Mutating a minibinder against UPF0235 protein E7047_05425

An arginine set in a loop, directly after a proline, is the landmark of this site on UPF0235 protein E7047_05425 from a Lentisphaerota bacterium. More arginines lie nearby, along with a lysine and further prolines. The binder is a helical protein of 88 residues. Every structure and every change in binding described here is computed by a model, and none is measured.

The target sequence, which may be one domain of the protein: MEPVPDGAVTSQGNDTCLISCLATPRASRNALCNWHDGRLKVALAAPPVDGEANKVLVKFMAGVLNVNKSSVEVVNGLTGRRKVVAVKGLSVQEVKDMLTGALQKS

The starting binder: SKAKEEELEDKAYAVGVKAYKFFMKYPGEFFEKFDNKMPPWFQGDFDSPKEQLNDLKNMFEELQKEAPKKFQKEFDKLLKSVEELLNQ

Folding the sequences together gives this model.
Amino acid sequence: MEPVPDGAVTSQGNDTCLISCLATPRASRNALCNWHDGRLKVALAAPPVDGEANKVLVKFMAGVLNVNKSSVEVVNGLTGRRKVVAVKGLSVQEVKDMLTGALQKS
Amino acid sequence: SKAKEEELEDKAYAVGVKAYKFFMKYPGEFFEKFDNKMPPWFQGDFDSPKEQLNDLKNMFEELQKEAPKKFQKEFDKLLKSVEELLNQ
């Protein structure tokens, strides 16, 4: 089992976690794949159109982290594969644990 | 530098997106062939942006051989874009 890479999940203030992601559109289903180059690779069942891919990413990550969709936002990388997702209401360790658990079940 | 490689990766990705946006306007047998090849590229783990660009180039060259004449000019443009990025 691969540990969460250094810097992949960080805090922003006392309420928000930042997750470094690598988004891959046109997948058959939404899935957490693996860590790649310090980023969480996320397969998205979405066309490779930035607005659609970001919407699907937010919804999928909210489900994985068991938080409301309103607690999740793409804050960097609105275009392109490398994106930063902000999550409110979980500690860095809680996010790391939930991502690790989800990757083990993939 | 890592910043320059990330910039090149973003530009490479954009060429792939441009191709997809163009061909999705023309559903049919050729688009199905195109759409069977593109998802692995969007999902690929490449060691470098240049490897990513070379893979895209090879895929575009293979697809161009099968493409109707009406798509030949678009493949020429896409391949030119890839070549320009490879020569940076």

The binder's first helix presents Glu6, Glu9, Asp10 and Tyr13 to the target's Gly80–Arg82 stretch. The landmark, target Arg26, meets binder Tyr20, Asp35, Pro39 and Gln43, while binder Phe42 rests on target Pro25 and Pro48. Each mutant is made from, and compared with, the baseline, meaning the best design so far.

1. Arginine in place of binder Lys37 makes no appreciable difference in silico. Neither side chain keeps a steady contact with the target from this position in the second helix, and the positive charge is conserved. The starting design remains the baseline.

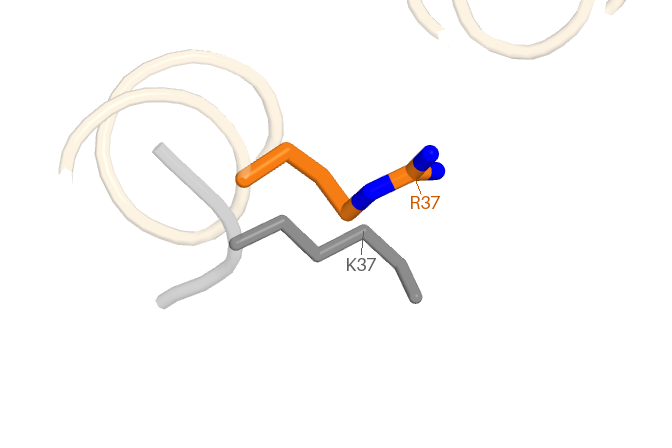
Arginine in place of Lys37, with no target residue near enough to draw; close-ups show the old side chain in gray, the new in orange and target residues in blue. Here and below, any dashes link polar atoms that lie close in one sampled model; the description keeps to bonds found in a majority of the models.

2. With aspartate in place of binder Tyr13 and glutamate in place of Asp35, the mutant is a poorer predicted binder. In the baseline, Tyr13 lies against target Pro25, Gly80 and Arg81, and Asp35 forms a salt bridge with target Arg26. The mutant cannot be placed reliably on the target. Losing the broad aromatic ring is a plausible cause, but the pair does not separate the mutations.

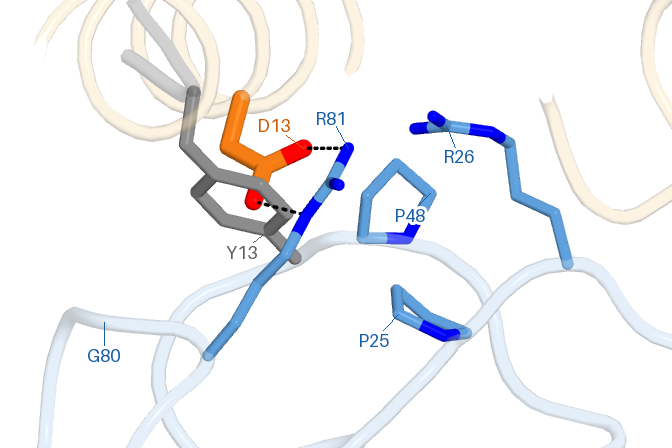
Aspartate in place of Tyr13, with target Pro25, Arg26, Pro48, Gly80 and Arg81.

3. Glycine in place of binder Glu7, together with tyrosine in place of Phe42, underperforms in silico. Glu7 has no lasting target contact, whereas Phe42 covers target Pro25 and Pro48, and the mutant's binding arrangement is uncertain. Glycine may loosen the first helix, or the added hydroxyl may sit badly against the nonpolar prolines.

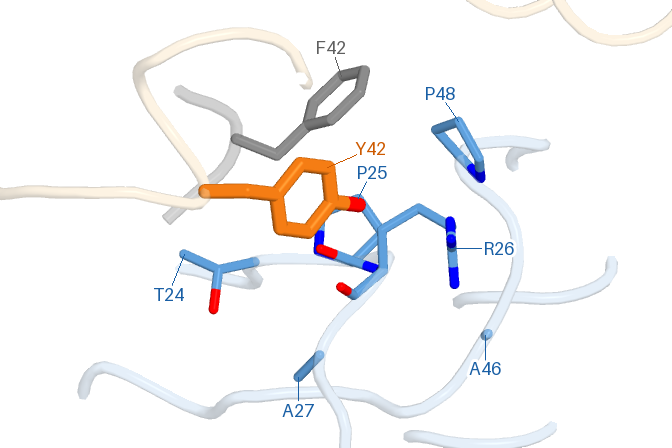
Tyrosine in place of Phe42, laid onto the earlier design's pose, with target residues including Pro25, Arg26 and Pro48.

4. Glutamate in place of binder Asp45 and lysine in place of Asn54 leave predicted binding about level. The longer acid in the binder's loop keeps the salt bridge to target Lys41 but gives up the packing against target His36. Position 54, in the third helix, makes no steady contact either way. Neither mutation is carried forward.

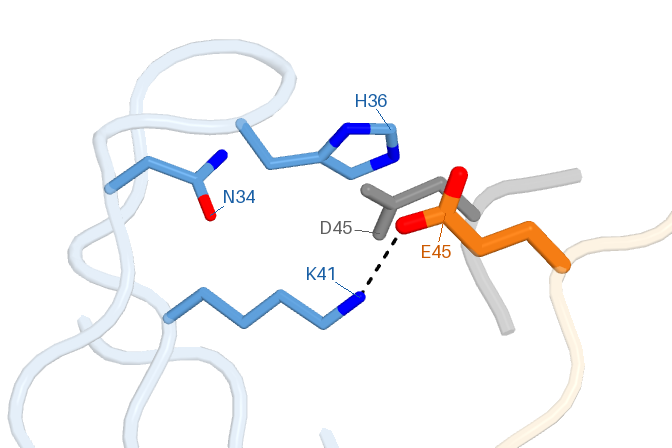
Glutamate in place of Asp45, with target Asn34, His36 and Lys41.

5. Arginine in place of binder Glu9 gives a poorer predicted binder. The glutamate pairs with the positive charges of target Arg81 and Arg82, which an arginine cannot do, and the modelled complex becomes unreliable. Losing that attraction is the likely cause.

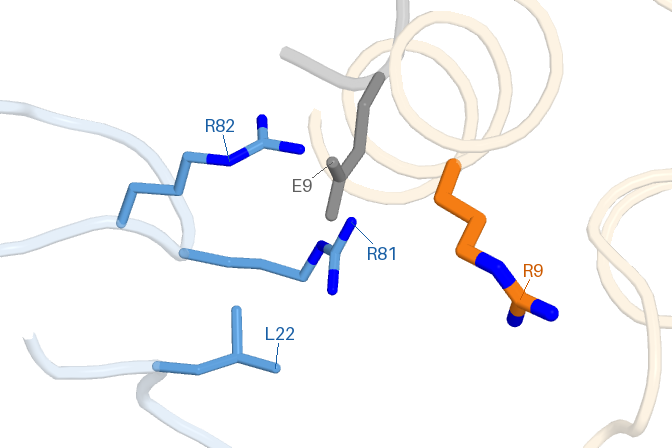
Arginine in place of Glu9, with target Leu22, Arg81 and Arg82.

6. Tyrosine in place of binder Phe22 outperforms the baseline in silico. Neither ring touches the target steadily, but hydrogen bonds appear elsewhere, from the backbone of binder Phe42 to target Arg81 and from binder Gln43 to the backbone of target Pro25. The hydroxyl may subtly alter how the binder's helices settle, although the contacts do not show how. The Tyr22 mutant becomes the baseline.

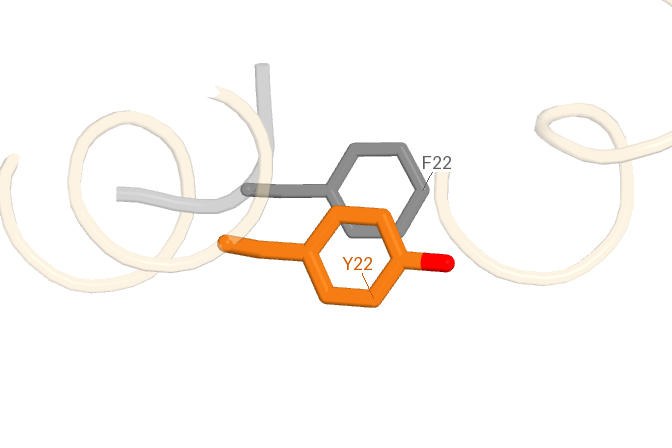
Tyrosine in place of Phe22, with no target residue close enough to draw.

7. The mutant with glutamine in place of binder Glu6 underperforms in silico. Glutamine still leans on target Arg82 and keeps the hydrogen bond from its own backbone, but the salt bridge is gone. So is the bond between the backbone of binder Phe42 and target Arg81. Since the side chains are nearly the same shape, the charge appears to be what matters.

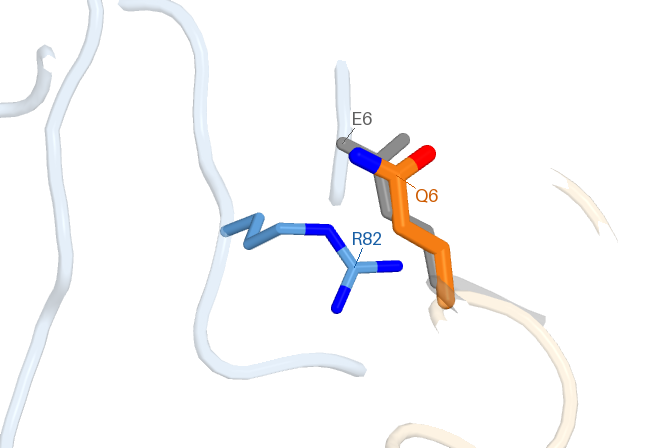
Glutamine in place of Glu6, with target Arg82.

8. Tyrosine in place of binder Asp45 makes a far poorer predicted binder. The aspartate sits against target His36 and pairs with target Lys41, while the mutant has no dependable placement. Glutamate was tolerated here in mutant 4, which suggests that the position needs a negative charge, has little room for a ring, or both.

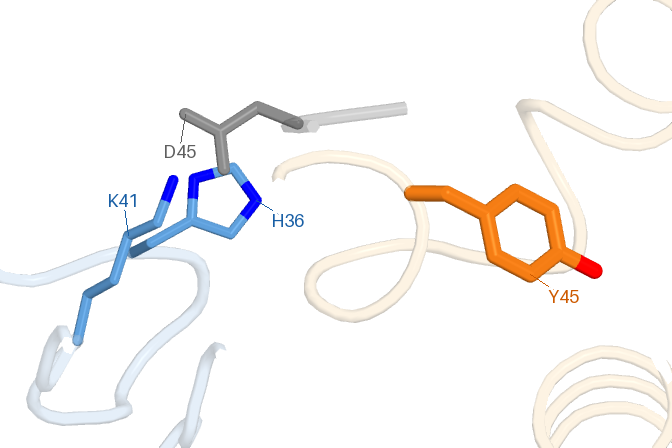
Tyrosine in place of Asp45, laid onto the earlier design's pose, with target His36 and Lys41.

9. Aspartate in place of binder Tyr13, this time alone, underperforms by a wide margin in silico. A short, charged side chain replaces the ring that spans target Pro25, Gly80 and Arg81, and the model cannot settle on a complex. Even beside an arginine, an acid seems no substitute for that broad surface. This mutation could by itself account for the outcome of mutant 2.

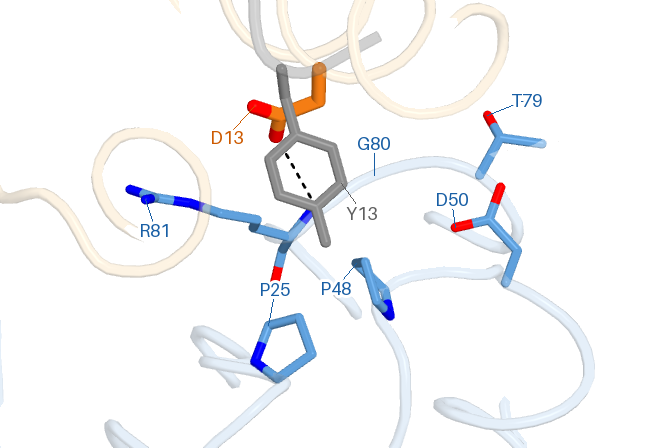
Aspartate in place of Tyr13, with target residues including Pro25, Gly80 and Arg81.

10. With histidine in place of binder Gly44, the design is a poorer predicted binder. The glycine, in the loop after the second helix, hydrogen bonds to target Arg81 through its backbone, and the mutant's contacts cannot be assigned with confidence. Glycine reaches backbone angles that other residues find costly, so histidine may distort the turn that presents this bond.

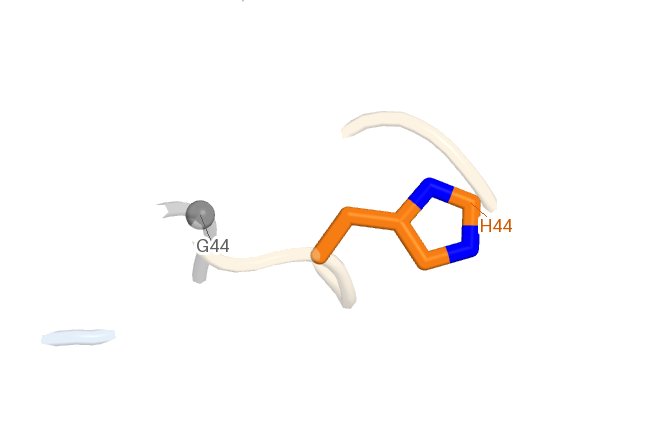
Histidine in place of Gly44, with no target residue close enough to draw.

11. Glutamate in place of binder Gln43 greatly underperforms in silico. The glutamine nestles against target Thr24 and hydrogen bonds to the backbone of target Pro25 and Arg26, while its own backbone bonds to target Lys41. No trustworthy complex emerges for the mutant. An amide can donate hydrogen bonds to backbone carbonyls and a carboxylate cannot, which probably explains why so small a change costs so much.

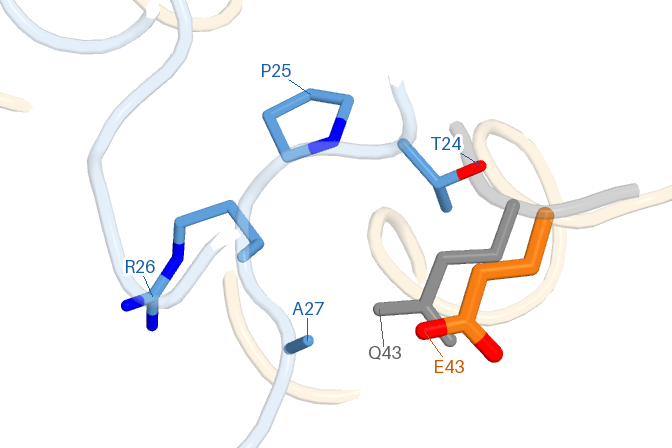
Glutamate in place of Gln43, with target Thr24, Pro25, Arg26 and Ala27.

12. Isoleucine in place of binder Glu9 yields a much poorer predicted binder. The ionic links to target Arg81 and Arg82 are no longer possible, and the binder's position is left in doubt. Isoleucine carries no charge, so this result points to the missing acid as a sufficient cause, without any need for repulsion.

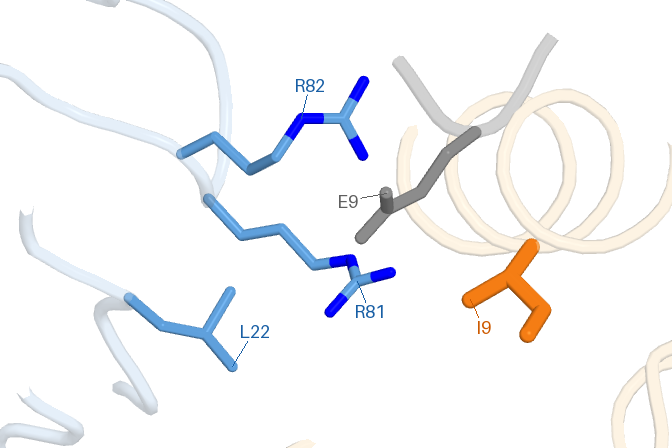
Isoleucine in place of Glu9, with target Leu22, Arg81 and Arg82.

13. Isoleucine in place of binder Phe42 yields a better predicted binder. It keeps the packing on target Pro25 and Pro48 and the backbone bond to target Arg81, and also reaches target Arg26. In exchange, binder Tyr13 leaves target Pro25, binder Val17 leaves target Pro48, and the backbone of binder Gln43 releases target Lys41. A branched side chain may fit this hollow well, though the mixed contact changes do not fully explain the gain. The baseline now carries Tyr22 and Ile42.

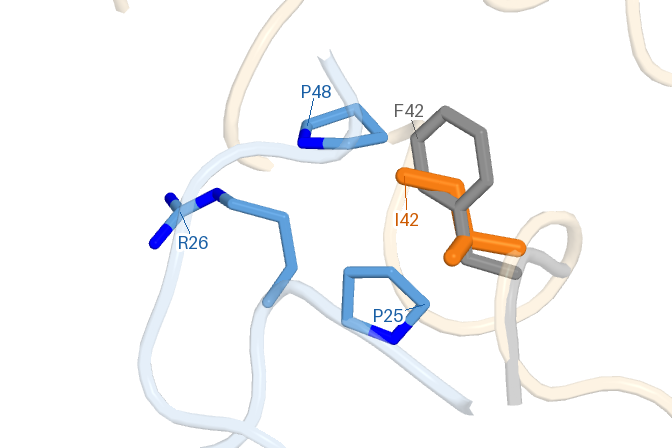
Isoleucine in place of Phe42, with target Pro25, Arg26 and Pro48.

14. Combining phenylalanine in place of binder Tyr13 with tyrosine in place of Ile42 produces a far poorer predicted binder. The ring lying on target Gly80 and Arg81 loses its hydroxyl, a larger and more polar side chain replaces the one on target Pro25, Arg26 and Pro48, and the docking becomes uncertain. Tyr42 was also present in mutant 3 and so falls under suspicion, but neither mutation is tested alone.

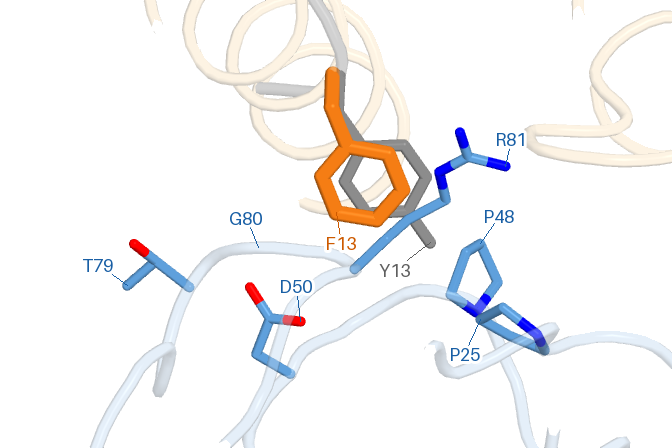
Phenylalanine in place of Tyr13, with target residues including Pro25, Gly80 and Arg81.

15. Alanine in place of binder Pro39, with phenylalanine in place of Ile42, outperforms the baseline in silico. Alanine touches target Arg26 as proline did. The restored ring packs on target Pro25, Arg26 and Pro48, though its backbone bond to target Arg81 is absent. Binder Gln43 gains contact with target Ala27 and recovers its backbone bond to target Lys41. This design differs from mutant 6 only by Ala39, so alanine appears helpful alongside Phe42, perhaps by letting the second helix form more regularly. The new baseline carries Tyr22, Ala39 and Phe42.

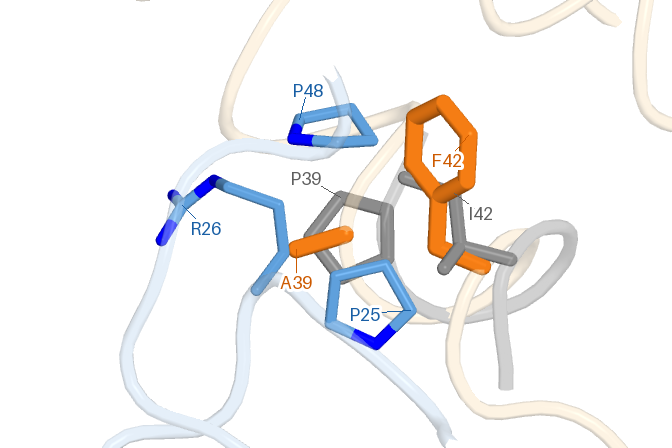
Phenylalanine in place of Ile42 and alanine in place of Pro39, with target Pro25, Arg26 and Pro48.

16. Arginine in place of binder Tyr13 underperforms severely in silico. The tyrosine rests on target Gly80 and Arg81, whereas the mutant finds no well-defined seat. With aspartate also disfavored here, the likeliest reading is that this surface prefers a broad, neutral ring to a charge of either sign.

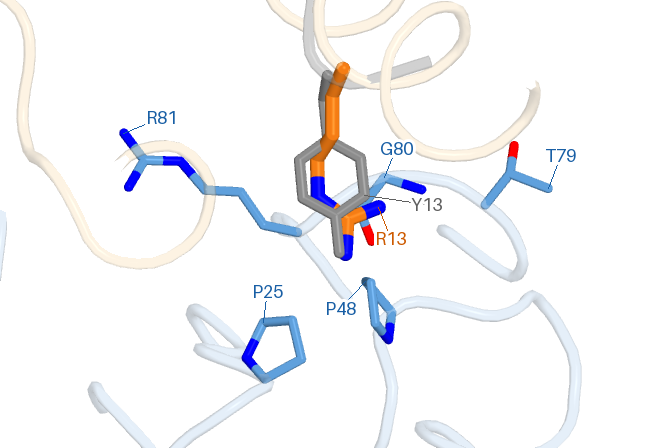
Arginine in place of Tyr13, with target residues including Pro25, Gly80 and Arg81.

17. The mutant with methionine in place of binder Phe42 is a poorer predicted binder. Methionine holds on to target Pro25 and Pro48, and the backbone bond to target Arg81 returns, but contact with target Arg26 is lost. Being nonpolar is apparently not enough, and the flexible chain may fill this space less snugly than phenylalanine or isoleucine.

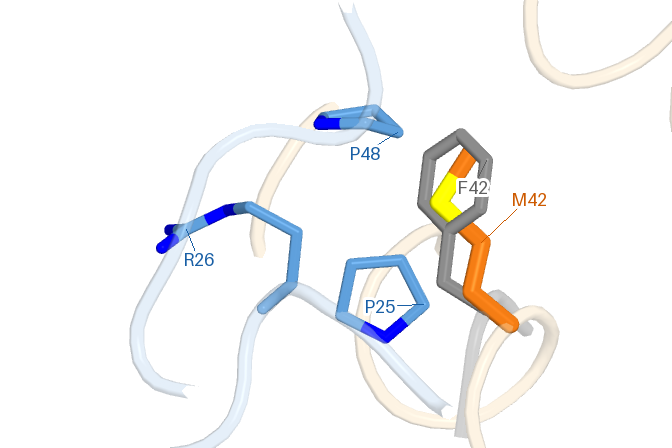
Methionine in place of Phe42, with target Pro25, Arg26 and Pro48.

18. With tyrosine in place of binder Glu9, the mutant heavily underperforms in silico. Aromatic rings can stack against arginine, but this one makes no persistent contact with the target. The salt bridges to target Arg81 and Arg82 vanish with nothing to replace them.

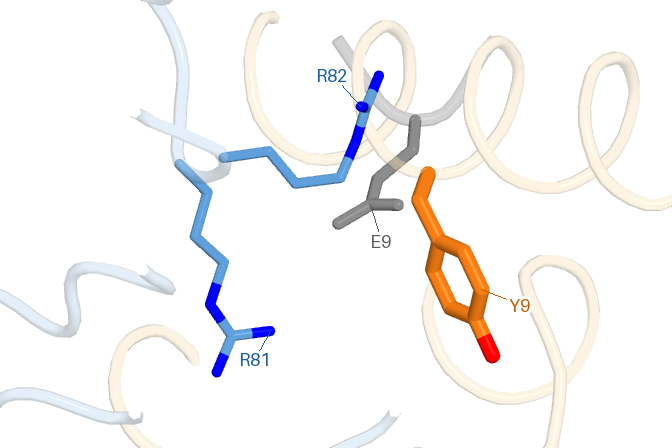
Tyrosine in place of Glu9, with target Arg81 and Arg82.

19. Glutamine in place of binder Glu9 results in a far poorer predicted binder. It hydrogen bonds to target Arg82, but the salt bridges to that residue and to target Arg81 are gone. Because glutamine keeps the length and polarity of glutamate, this is the clearest sign that the position depends on negative charge.

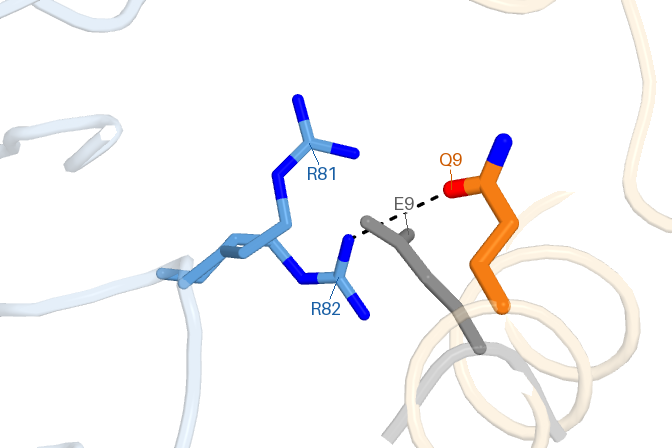
Glutamine in place of Glu9, with target Arg81 and Arg82.

The best design overall is mutant 15, a far better predicted binder than the start, with a confidently modelled interface. It differs only by tyrosine in place of Phe22 and alanine in place of Pro39.

The final binder: SKAKEEELEDKAYAVGVKAYKYFMKYPGEFFEKFDNKMAPWFQGDFDSPKEQLNDLKNMFEELQKEAPKKFQKEFDKLLKSVEELLNQ

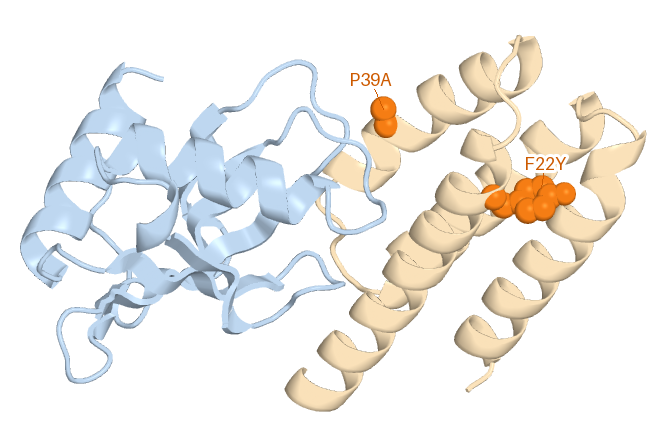
The whole final complex, with the target in pale blue, the binder in pale orange and the side chains that differ from the start as orange spheres.

For this target, the predictions favor acids facing the basic residues. Binder Glu9 pairs with target Arg81 and Arg82, binder Glu6 and Asp10 with target Arg82, and binder Asp35 with target Arg26. Binder position 45 meets target Lys41 and seems to accept either aspartate or glutamate. Of these, Glu9 has the strongest support, while Asp10 and Asp35 are never varied alone.

Between the charges, the predictions favor close packing and backbone hydrogen bonds. Binder Tyr13 supplies a ring for target Gly80 and Arg81, and phenylalanine or isoleucine at binder position 42 covers target Pro25 and Pro48. Binder Gln43 offers an amide to the backbone of target Arg26, and binder Gly44 shapes the loop beside target Arg81. Tyr22 and Ala39 appear to help indirectly. In the final model, binder Tyr20 also engages target Arg26 and Pro48, and binder Val17, Lys21 and Met24 line the target's Pro48–Asp50 loop, though none of these is mutated.

The changes to avoid in the binder, by these predictions, are removing the charge at 6 or 9, placing a charge at 13 or 43, adding bulk at 44 or a ring at 45, and using methionine, or possibly tyrosine, at 42.